The starting design is a 72-residue helical minibinder set against ribonuclease H from Lactobacillales, an enzyme that cuts the RNA strand of RNA-DNA hybrids.

Target sequence: MADQYYATIYTDGGTRNSGAGIKGAKVAASDPAAWAYLIEYNGQEVHEAGGRPGQTNNQMELTGFIAALRKLIELDINQEKLLFVLDSKYVLDPINQHWLEGWKKRGWKRAAGPLKNKELWQEVDHLLPEFPNATFSWTKGHEGNAGNEFVDGLLNQFMDQHM

Starting binder: MREEEVLRYLREFEPAFYRELLRLYRSGSPKDRERLKQLLLGLLWDEEIANMSEKEREEFFERYYRAFAESQ

In silico complex, binder last:
């Protein structure tokens, strides 16, 4: 019996930082930052991009992931067998290694201090139980995954047009 | 040092978690060593650690591994 997913979901985030290549440089308030997702299911495609200047790459990766989760719930397919494909270990490691439970038990902090992006991680923790049959897989970005390349293109188009 | 202080805190204030880390340390199997690494990365997770290469994460983990050995 072939293993088939009801839907495949690609998410990505990206930034164009004015301080890129400078060690220790902070994100400028006007630096472009965007996210995108693509949901492929039942012969259909649903995609969206958004963004907010001054956000970090990791904030965009999380925001795009959360936006995809929320869209899947809206489409009423969150309970189906789903494959998420991301190029972000920042997002994937806490999920696949089950670190959120420990952060939650410690009041959403790490042993060495506050957890950055705590509110975004709290939203992930709130949404994930709605996805009992999801698999979260990593792909190397920009290297041969058509869905990952599509969302990378979409977020860059968003930044070109709106930022 | 810093690693030793983290392990001492866990032993005193999170003893069940500390015992699981110690069990993984003492196991010696590659699977349990990897799990120990991932639990420590999650405990100490920040954007700096997220941006580390696999080699850098291994070097970070080795400092804690040494601290376990010195605490025995």
């Amino acid at each position: 019996m072939a293993d088939q997913y009801y839907a495949t979901i690609y998410t990505d985030g990206g930034t164009r930082n004015s301080g890129a290549g400078i060690k220790g440089a902070k994100v400028a308030a006007s630096d472009p930052a965007a996210w995108a997702y693509l949901i492929e299911y039942n012969g259909q495609e649903v995609h969206e991009a958004g963004g907010r200047p001054g956000q970090t790459n990791n904030q965009m990766e999380l925001t795009g992931f959360i936006a995809a989760l929320r869209k899947l719930i809206e489409l009423d397919i969150n309970q189906e067998k789903l494959l998420f494909v991301l190029d972000s270990k920042y997002v994937l490691d806490p999920i696949n290694q089950h670190w959120l439970e420990g952060w939650k038990k410690r009041g959403w902090k790490r042993a060495a201090g506050p957890l950055k992006n705590k509110e975004l991680w709290q939203e992930v923790d709130h949404l994930l139980p709605e996805f009992p049959n999801a698999t979260f897989s990593w792909t190397k970005g920009h290297e041969g995954n058509a869905g990952n390349e599509f969302v990378d293109g979409l977020l860059n188009q968003f930044m070109d047009q709106h930022m | 040092m810093r690693e030793e202080e983290v392990l001492r805190y866990l032993r005193e204030f999170e003893p069940a978690f500390y015992r699981e880390l110690l069990r993984l340390y003492r196991s010696g199997s590659p699977k349990d060593r990897e799990r120990l690494k991932q639990l420590l990365l999650g405990l100490l997770w920040d954007e700096e650690i997220a941006n580390m290469s696999e080699k850098e994460r291994e070097e970070f983990f080795e400092r804690y591994y040494r601290a376990f050995a010195e605490s025995q």

Every structure and outcome here is a computer's prediction of the interface, with no laboratory measurement behind it.

The binder's third helix lies along target residues Q97, W99, W103 and R106 and reaches a target loop at A111. Just past that helix, binder W45 nestles among the aromatic rings of target Y90, W99 and W103, while the fourth helix rests on Y90. Salt bridges join binder E14 to target R106 and binder R57 to target D93. Each step changes the current lead, the best design up to that point.

Step 1. What happens with A50Q, which lengthens a small fourth-helix residue resting against target Y90?

Result: The variant ranks worse and is set aside. Its position on the target is uncertain, so no new contacts can be read. Glutamine may be hard to accommodate beside the tyrosine as this binder sits.

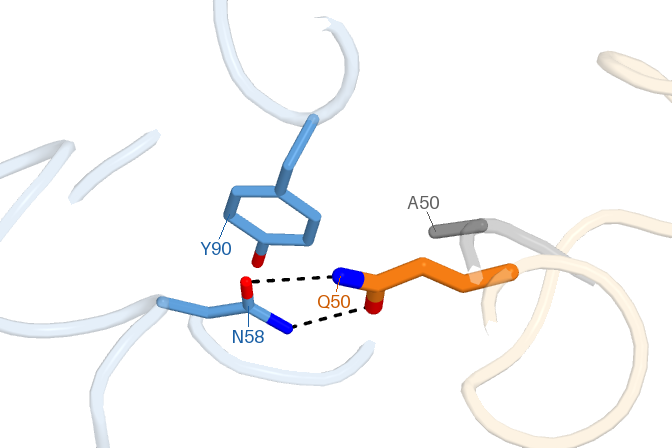
Binder substitution A50Q near target N58 and Y90, with the old side chain gray, the new one orange and target residues blue. These views use one predicted model apiece and draw its polar contacts as dashes; the text follows the consensus of the predictions, so the two can differ.

Step 2. How do D46L and R57K fare together? Binder D46, in the loop after the third helix, grazes target R110, and R57, in the fifth helix, pairs with target D93.

Result: The pair is predicted to be strongly deleterious and is dropped. No reliable binding arrangement emerges. Removing a negative charge near arginine could be responsible, as could shortening the partner of D93, but the effects cannot be separated.

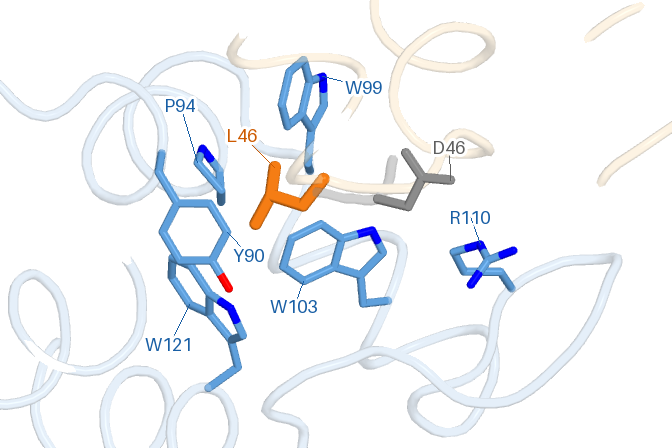
Binder D46L with target Y90, P94, W99, W103, R110 and W121.

Step 3. What does R35L do in the third helix, where the arginine donates a hydrogen bond to the backbone of target Q97?

Result: This substitution is predicted to be neutral, and the current lead keeps R35. Leucine makes no consistent target contact, while binder F17 comes to rest on target R106. The arginine's hydrogen bond appears dispensable.

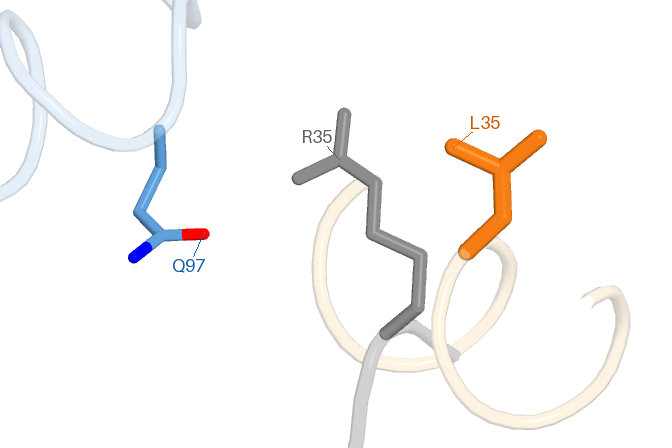
Binder R35L beside target Q97.

Step 4. What about Q38N, which shortens a third-helix amide by one carbon? The glutamine leans on target Q97 and hydrogen-bonds through its backbone to target W99.

Result: The variant is predicted to bind more tightly and becomes the current lead. N38 keeps the backbone bond, lies against W99 and adds side-chain hydrogen bonds to Q97 and W99. The shorter, less flexible side chain probably holds its amide at a better distance from these partners.

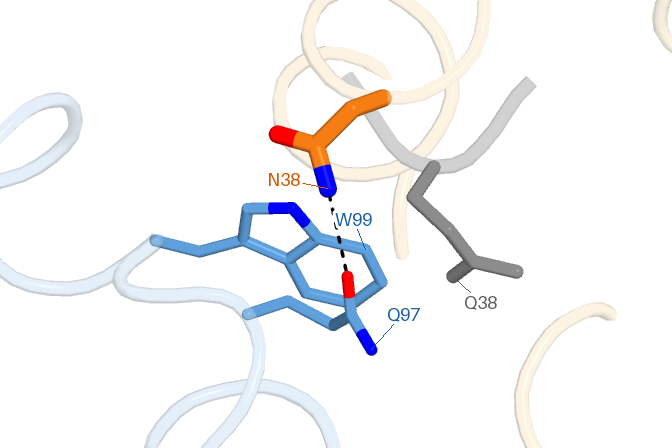
Binder Q38N with target Q97 and W99.

Step 5. How does A50Q behave with N38 in place? The binder's alanine still touches target Y90.

Result: It ranks far worse, so alanine stays. Again the binder cannot be placed with confidence. Whatever disfavors glutamine in this setting, the change at position 38 does not relieve it.

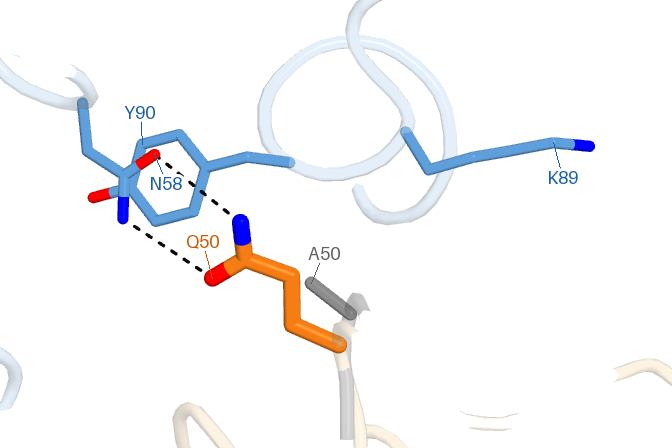
Binder A50Q among target N58, K89 and Y90.

Step 6. What if L41I accompanies A50Q? Binder L41, in the third helix, lies against target W99, and A50 against target Y90.

Result: The combination is predicted to be highly damaging, and neither substitution is kept. There are no trustworthy contacts to inspect. Since A50Q alone does similar harm, the loss need not involve the isoleucine.

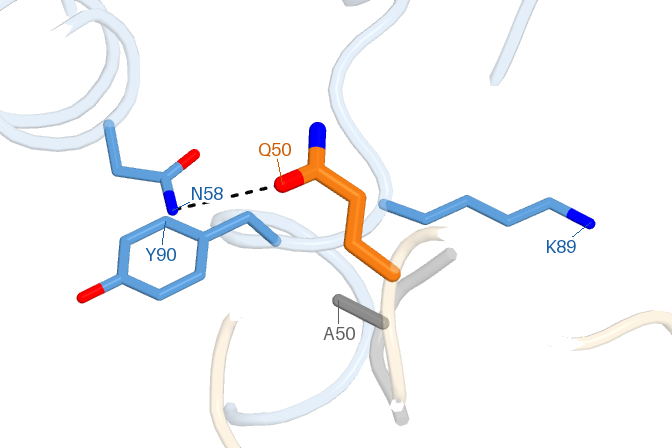
Binder A50Q, from the paired substitution, near target N58, K89 and Y90.

Step 7. What does L41I do alone, moving the branch point of the side chain that touches target W99?

Result: It is predicted to be tolerated, with no clear gain, and the current lead is unchanged. I41 still meets W99, suggesting that either hydrophobic shape suits the ring. Elsewhere, binder Y9 and F17 gain contact with target A111 and R106, respectively. Backbone hydrogen bonds from binder L43 to target A111 and binder W45 to target R110 disappear, perhaps offsetting those gains.

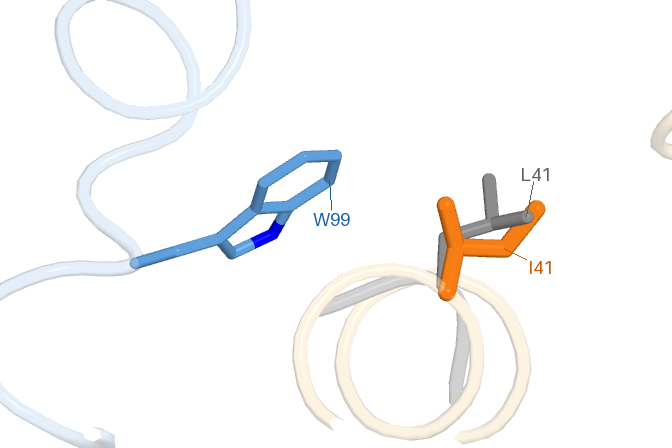
Binder L41I next to target W99.

Step 8. How does L10H fare, putting a polar ring in the first helix where leucine only brushes target A111?

Result: Weaker binding is predicted, and leucine is retained. H10 makes fuller contact with A111, and binder F17 meets target R106. However, binder N38 loses its hydrogen bond to target Q97, and binder E14 and E47 lose their salt bridges to target R106 and K116. These polar losses may outweigh the added packing.

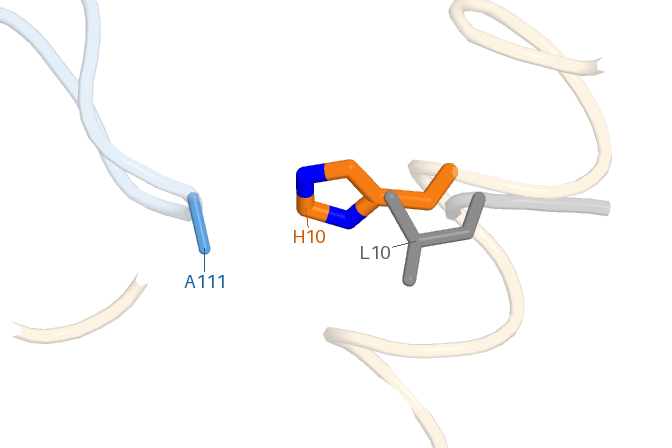
Binder L10H beside target A111.

Step 9. What comes of L44F at the end of the third helix, where leucine lightly touches target R110 and A111?

Result: The variant ranks worse and is not carried forward. F44 settles against A111, but the backbone hydrogen bond from binder W45 to R110 is lost, along with the salt bridge from binder E47 to target K116. In this background, the larger ring may shift the neighboring binder residues.

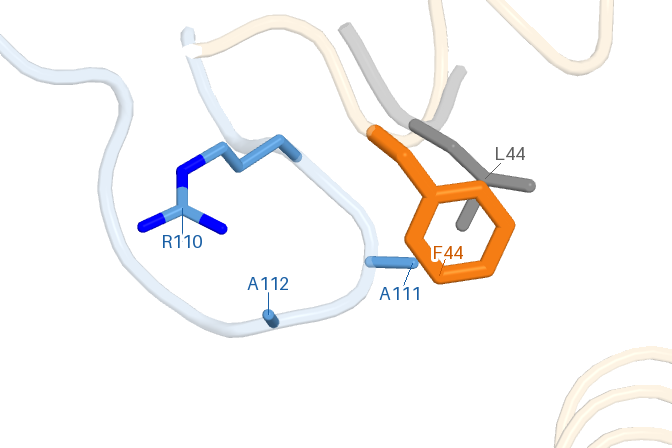
Binder L44F with target R110, A111 and A112.

Step 10. What is the effect of G42N with D46E? The backbone of binder G42, in the third helix, hydrogen-bonds to target W103, and D46 forms a salt bridge with target R110 in the current lead.

Result: Together they are predicted to be severely deleterious and are discarded. The complex has no dependable geometry. Glycine may allow a close approach that asparagine obstructs, or the longer glutamate may misplace its charge, but neither is tested alone.

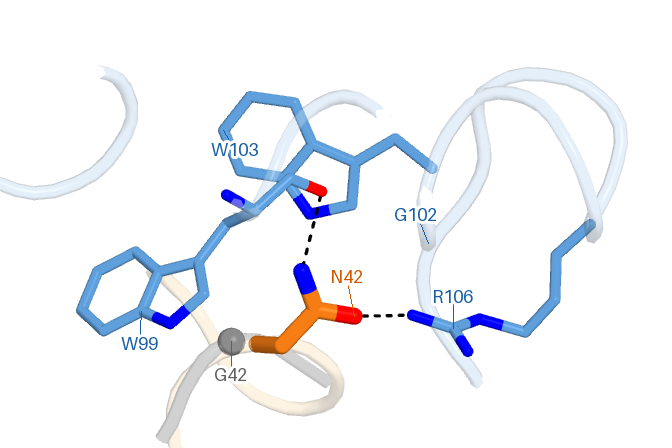
Binder G42N near target W99, G102, W103 and R106.

Step 11. How about E47I in the fourth helix? The glutamate lies against target Y90 and pairs its charge with target K116.

Result: This design is predicted to bind much more weakly, so E47 remains. Its placement is unresolved. Isoleucine cannot form a salt bridge and branches close to the helix backbone, and either feature could matter here.

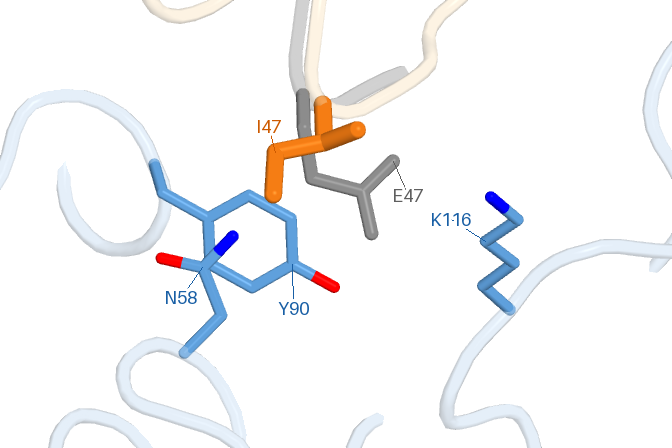
Binder E47I with target N58, Y90 and K116.

Step 12. What happens when L43Y joins A50Q? Binder L43, in the third helix, touches target R106 and A111 and shares a backbone-to-backbone hydrogen bond with A111. Binder A50 sits on target Y90.

Result: The pair is predicted to be advantageous, and both substitutions enter the current lead. Y43 lies against target R106 and R110 and hydrogen-bonds to the backbone of A111. Q50 keeps the Y90 contact and reaches target N58 with a hydrogen bond. Binder Y9 and F17 also meet A111 and R106, while the salt bridges of binder E14, D46 and E47 are lost.

Tyrosine offers a flat face for arginines and a hydroxyl for hydrogen bonding. Because A50Q alone ranks far worse in the same background, Y43 plausibly reseats the binder so that glutamine fits. Whether Y43 would help without Q50 is unknown.

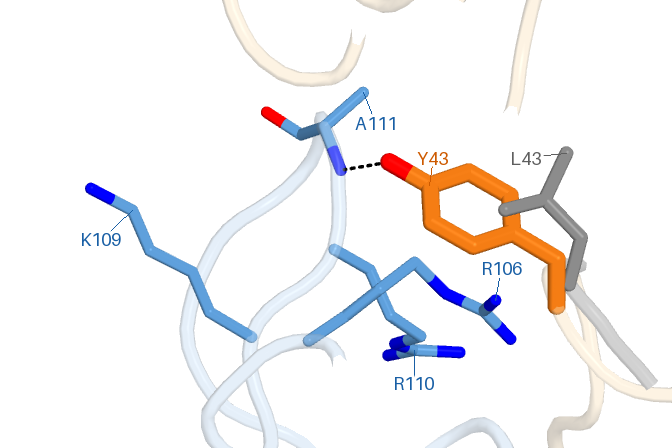
Binder L43Y among target R106, K109, R110 and A111.

Step 13. What does M1I do at the binder's amino terminus, where methionine has no consistent contact with the target?

Result: It ranks far worse, and methionine stays. The prediction fails to settle on a bound arrangement, and the contacts do not explain why.

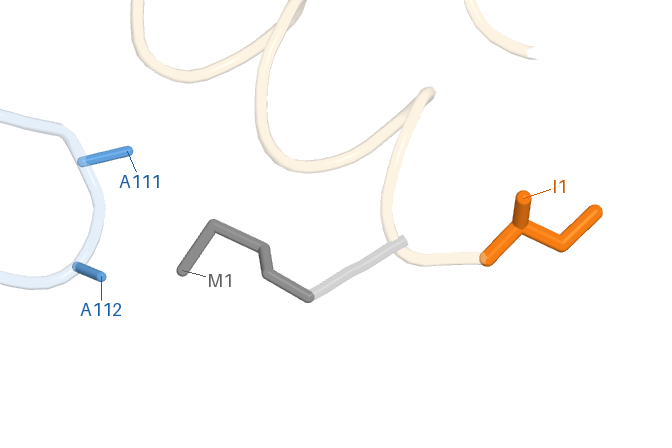
Binder M1I, overlaid on the earlier design's pose, near target A111 and A112.

Step 14. How do the aromatic swaps Y9W and F17Y fare? Binder Y9, in the first helix, contacts target R110 and A111, and F17, in the second, contacts target R106.

Result: They are predicted to be very damaging and are left behind. W9 touches A111 but no longer R110, while Y17 stays on R106. Binder E14 loses contact with R106, binder Y43 gains contact with A111, and binder N38 switches its hydrogen bond from the side chain of target Q97 to its backbone. Poorer packing around the arginines may contribute, though these modest shifts do not clearly explain so large a drop.

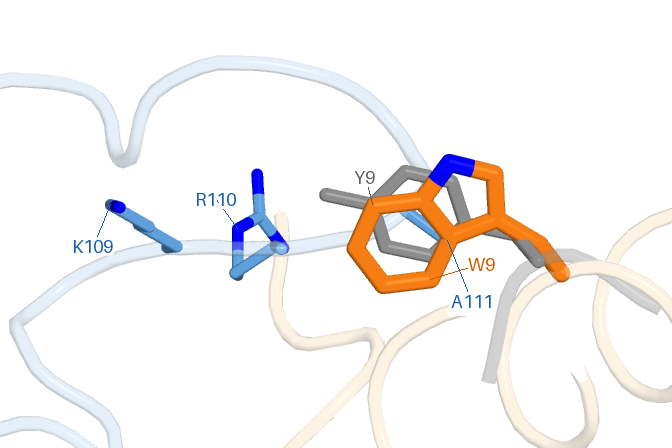
Binder Y9W with target K109, R110 and A111.

Step 15. What about L41I and L44F together? In the current lead, L41 rests on target W99 and L44 just skims target R110.

Result: The variant ranks far better and takes over as the current lead. I41 maintains the W99 contact, and the backbone of F44 hydrogen-bonds to R110. Binder W45 gains a hydrogen bond to the backbone of target Y90, while binder R57 gives up its salt bridge with target D93.

On an earlier lead, L41I alone is neutral and L44F alone ranks worse. Here they may seat the third helix and W45 more snugly, but the gain could depend on their pairing, on the presence of Y43 and Q50, or on both.

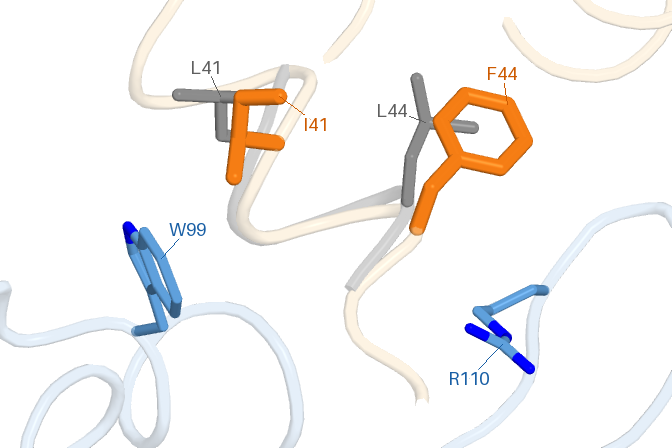
Binder L41I and L44F with target W99 and R110.

Step 16. What follows from F17E, which puts a negative charge where the binder's phenyl ring meets target R106?

Result: Much weaker binding is predicted, and F17 is kept. No convincing placement emerges. Although glutamate could in principle pair with arginine, this spot seems to favor a broad ring lying against the side chain.

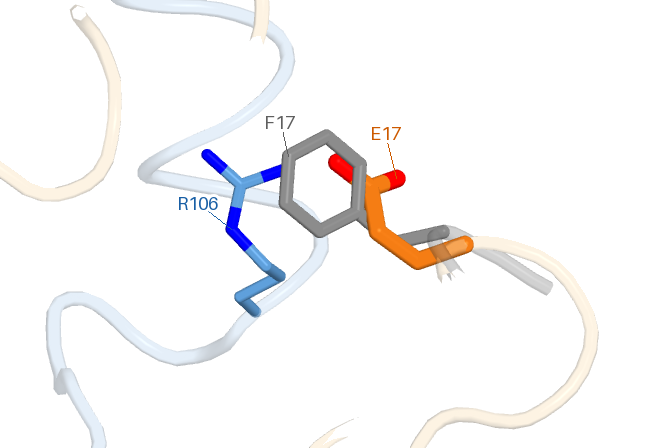
Binder F17E, overlaid on the earlier design's pose, beside target R106.

Step 17. How does the binder respond to Y9R with E14G? Y9 lies against target R110 and A111, and E14, in the loop after the first helix, touches target R106.

Result: The pair is predicted to be strongly deleterious, leaving the current lead in place. The bound geometry is too uncertain to show new contacts. R9 might be repelled by R110, and G14 removes a contacting side chain and may loosen the loop, but neither can be singled out.

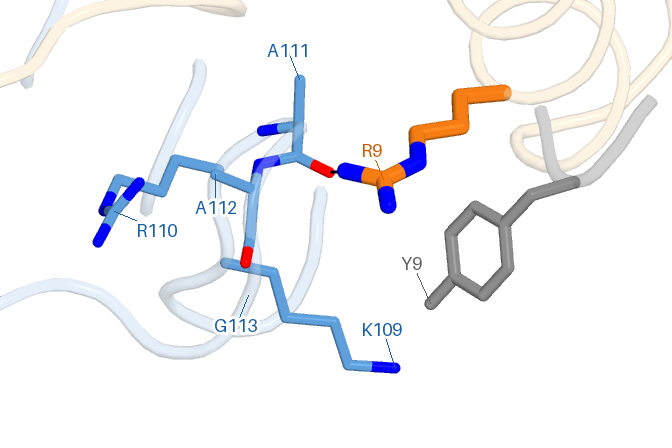
Binder Y9R near target K109, R110, A111, A112 and G113.

The best design overall comes from step 15. It carries Q38N, L41I, L43Y, L44F and A50Q, ranks far better than the start and has a confidently predicted interface.

Final binder: MREEEVLRYLREFEPAFYRELLRLYRSGSPKDRERLKNLLIGYFWDEEIQNMSEKEREEFFERYYRAFAESQ

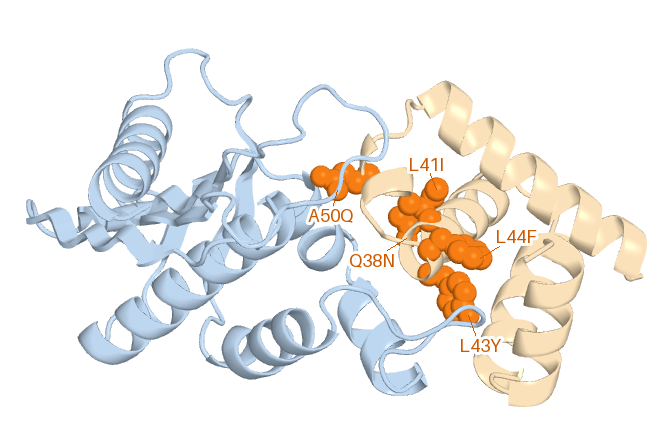
The final complex, with the target pale blue, the binder pale orange and side chains that differ from the start as orange spheres.

For the target's aromatic patch, the predictions favor hydrophobic packing edged with well-placed hydrogen bonds. Binder W45 is central, touching target Y90, D93, P94, W99 and W103, although no step tests a replacement. Around it, the favored binder has a short amide at 38 for target Q97 and W99, a branched hydrophobic residue at 41, and glycine at 42 beside target W103.

Around target R106, R110 and A111, the predictions favor aromatic binder residues: tyrosine at 9 and 43, and phenylalanine at 17. Phenylalanine at 44 and glutamine at 50 are conditional choices, with F44 favored only alongside I41 in the later background and Q50 only alongside Y43.

The predictions argue against glutamate at binder position 17, histidine at 10 and isoleucine at 1 or 47, as well as the paired changes tried at 9 and 14, 9 and 17, 42 and 46, and 46 and 57. They do not demand that salt bridges be preserved, since the best modelled interface relies on packing and hydrogen bonds.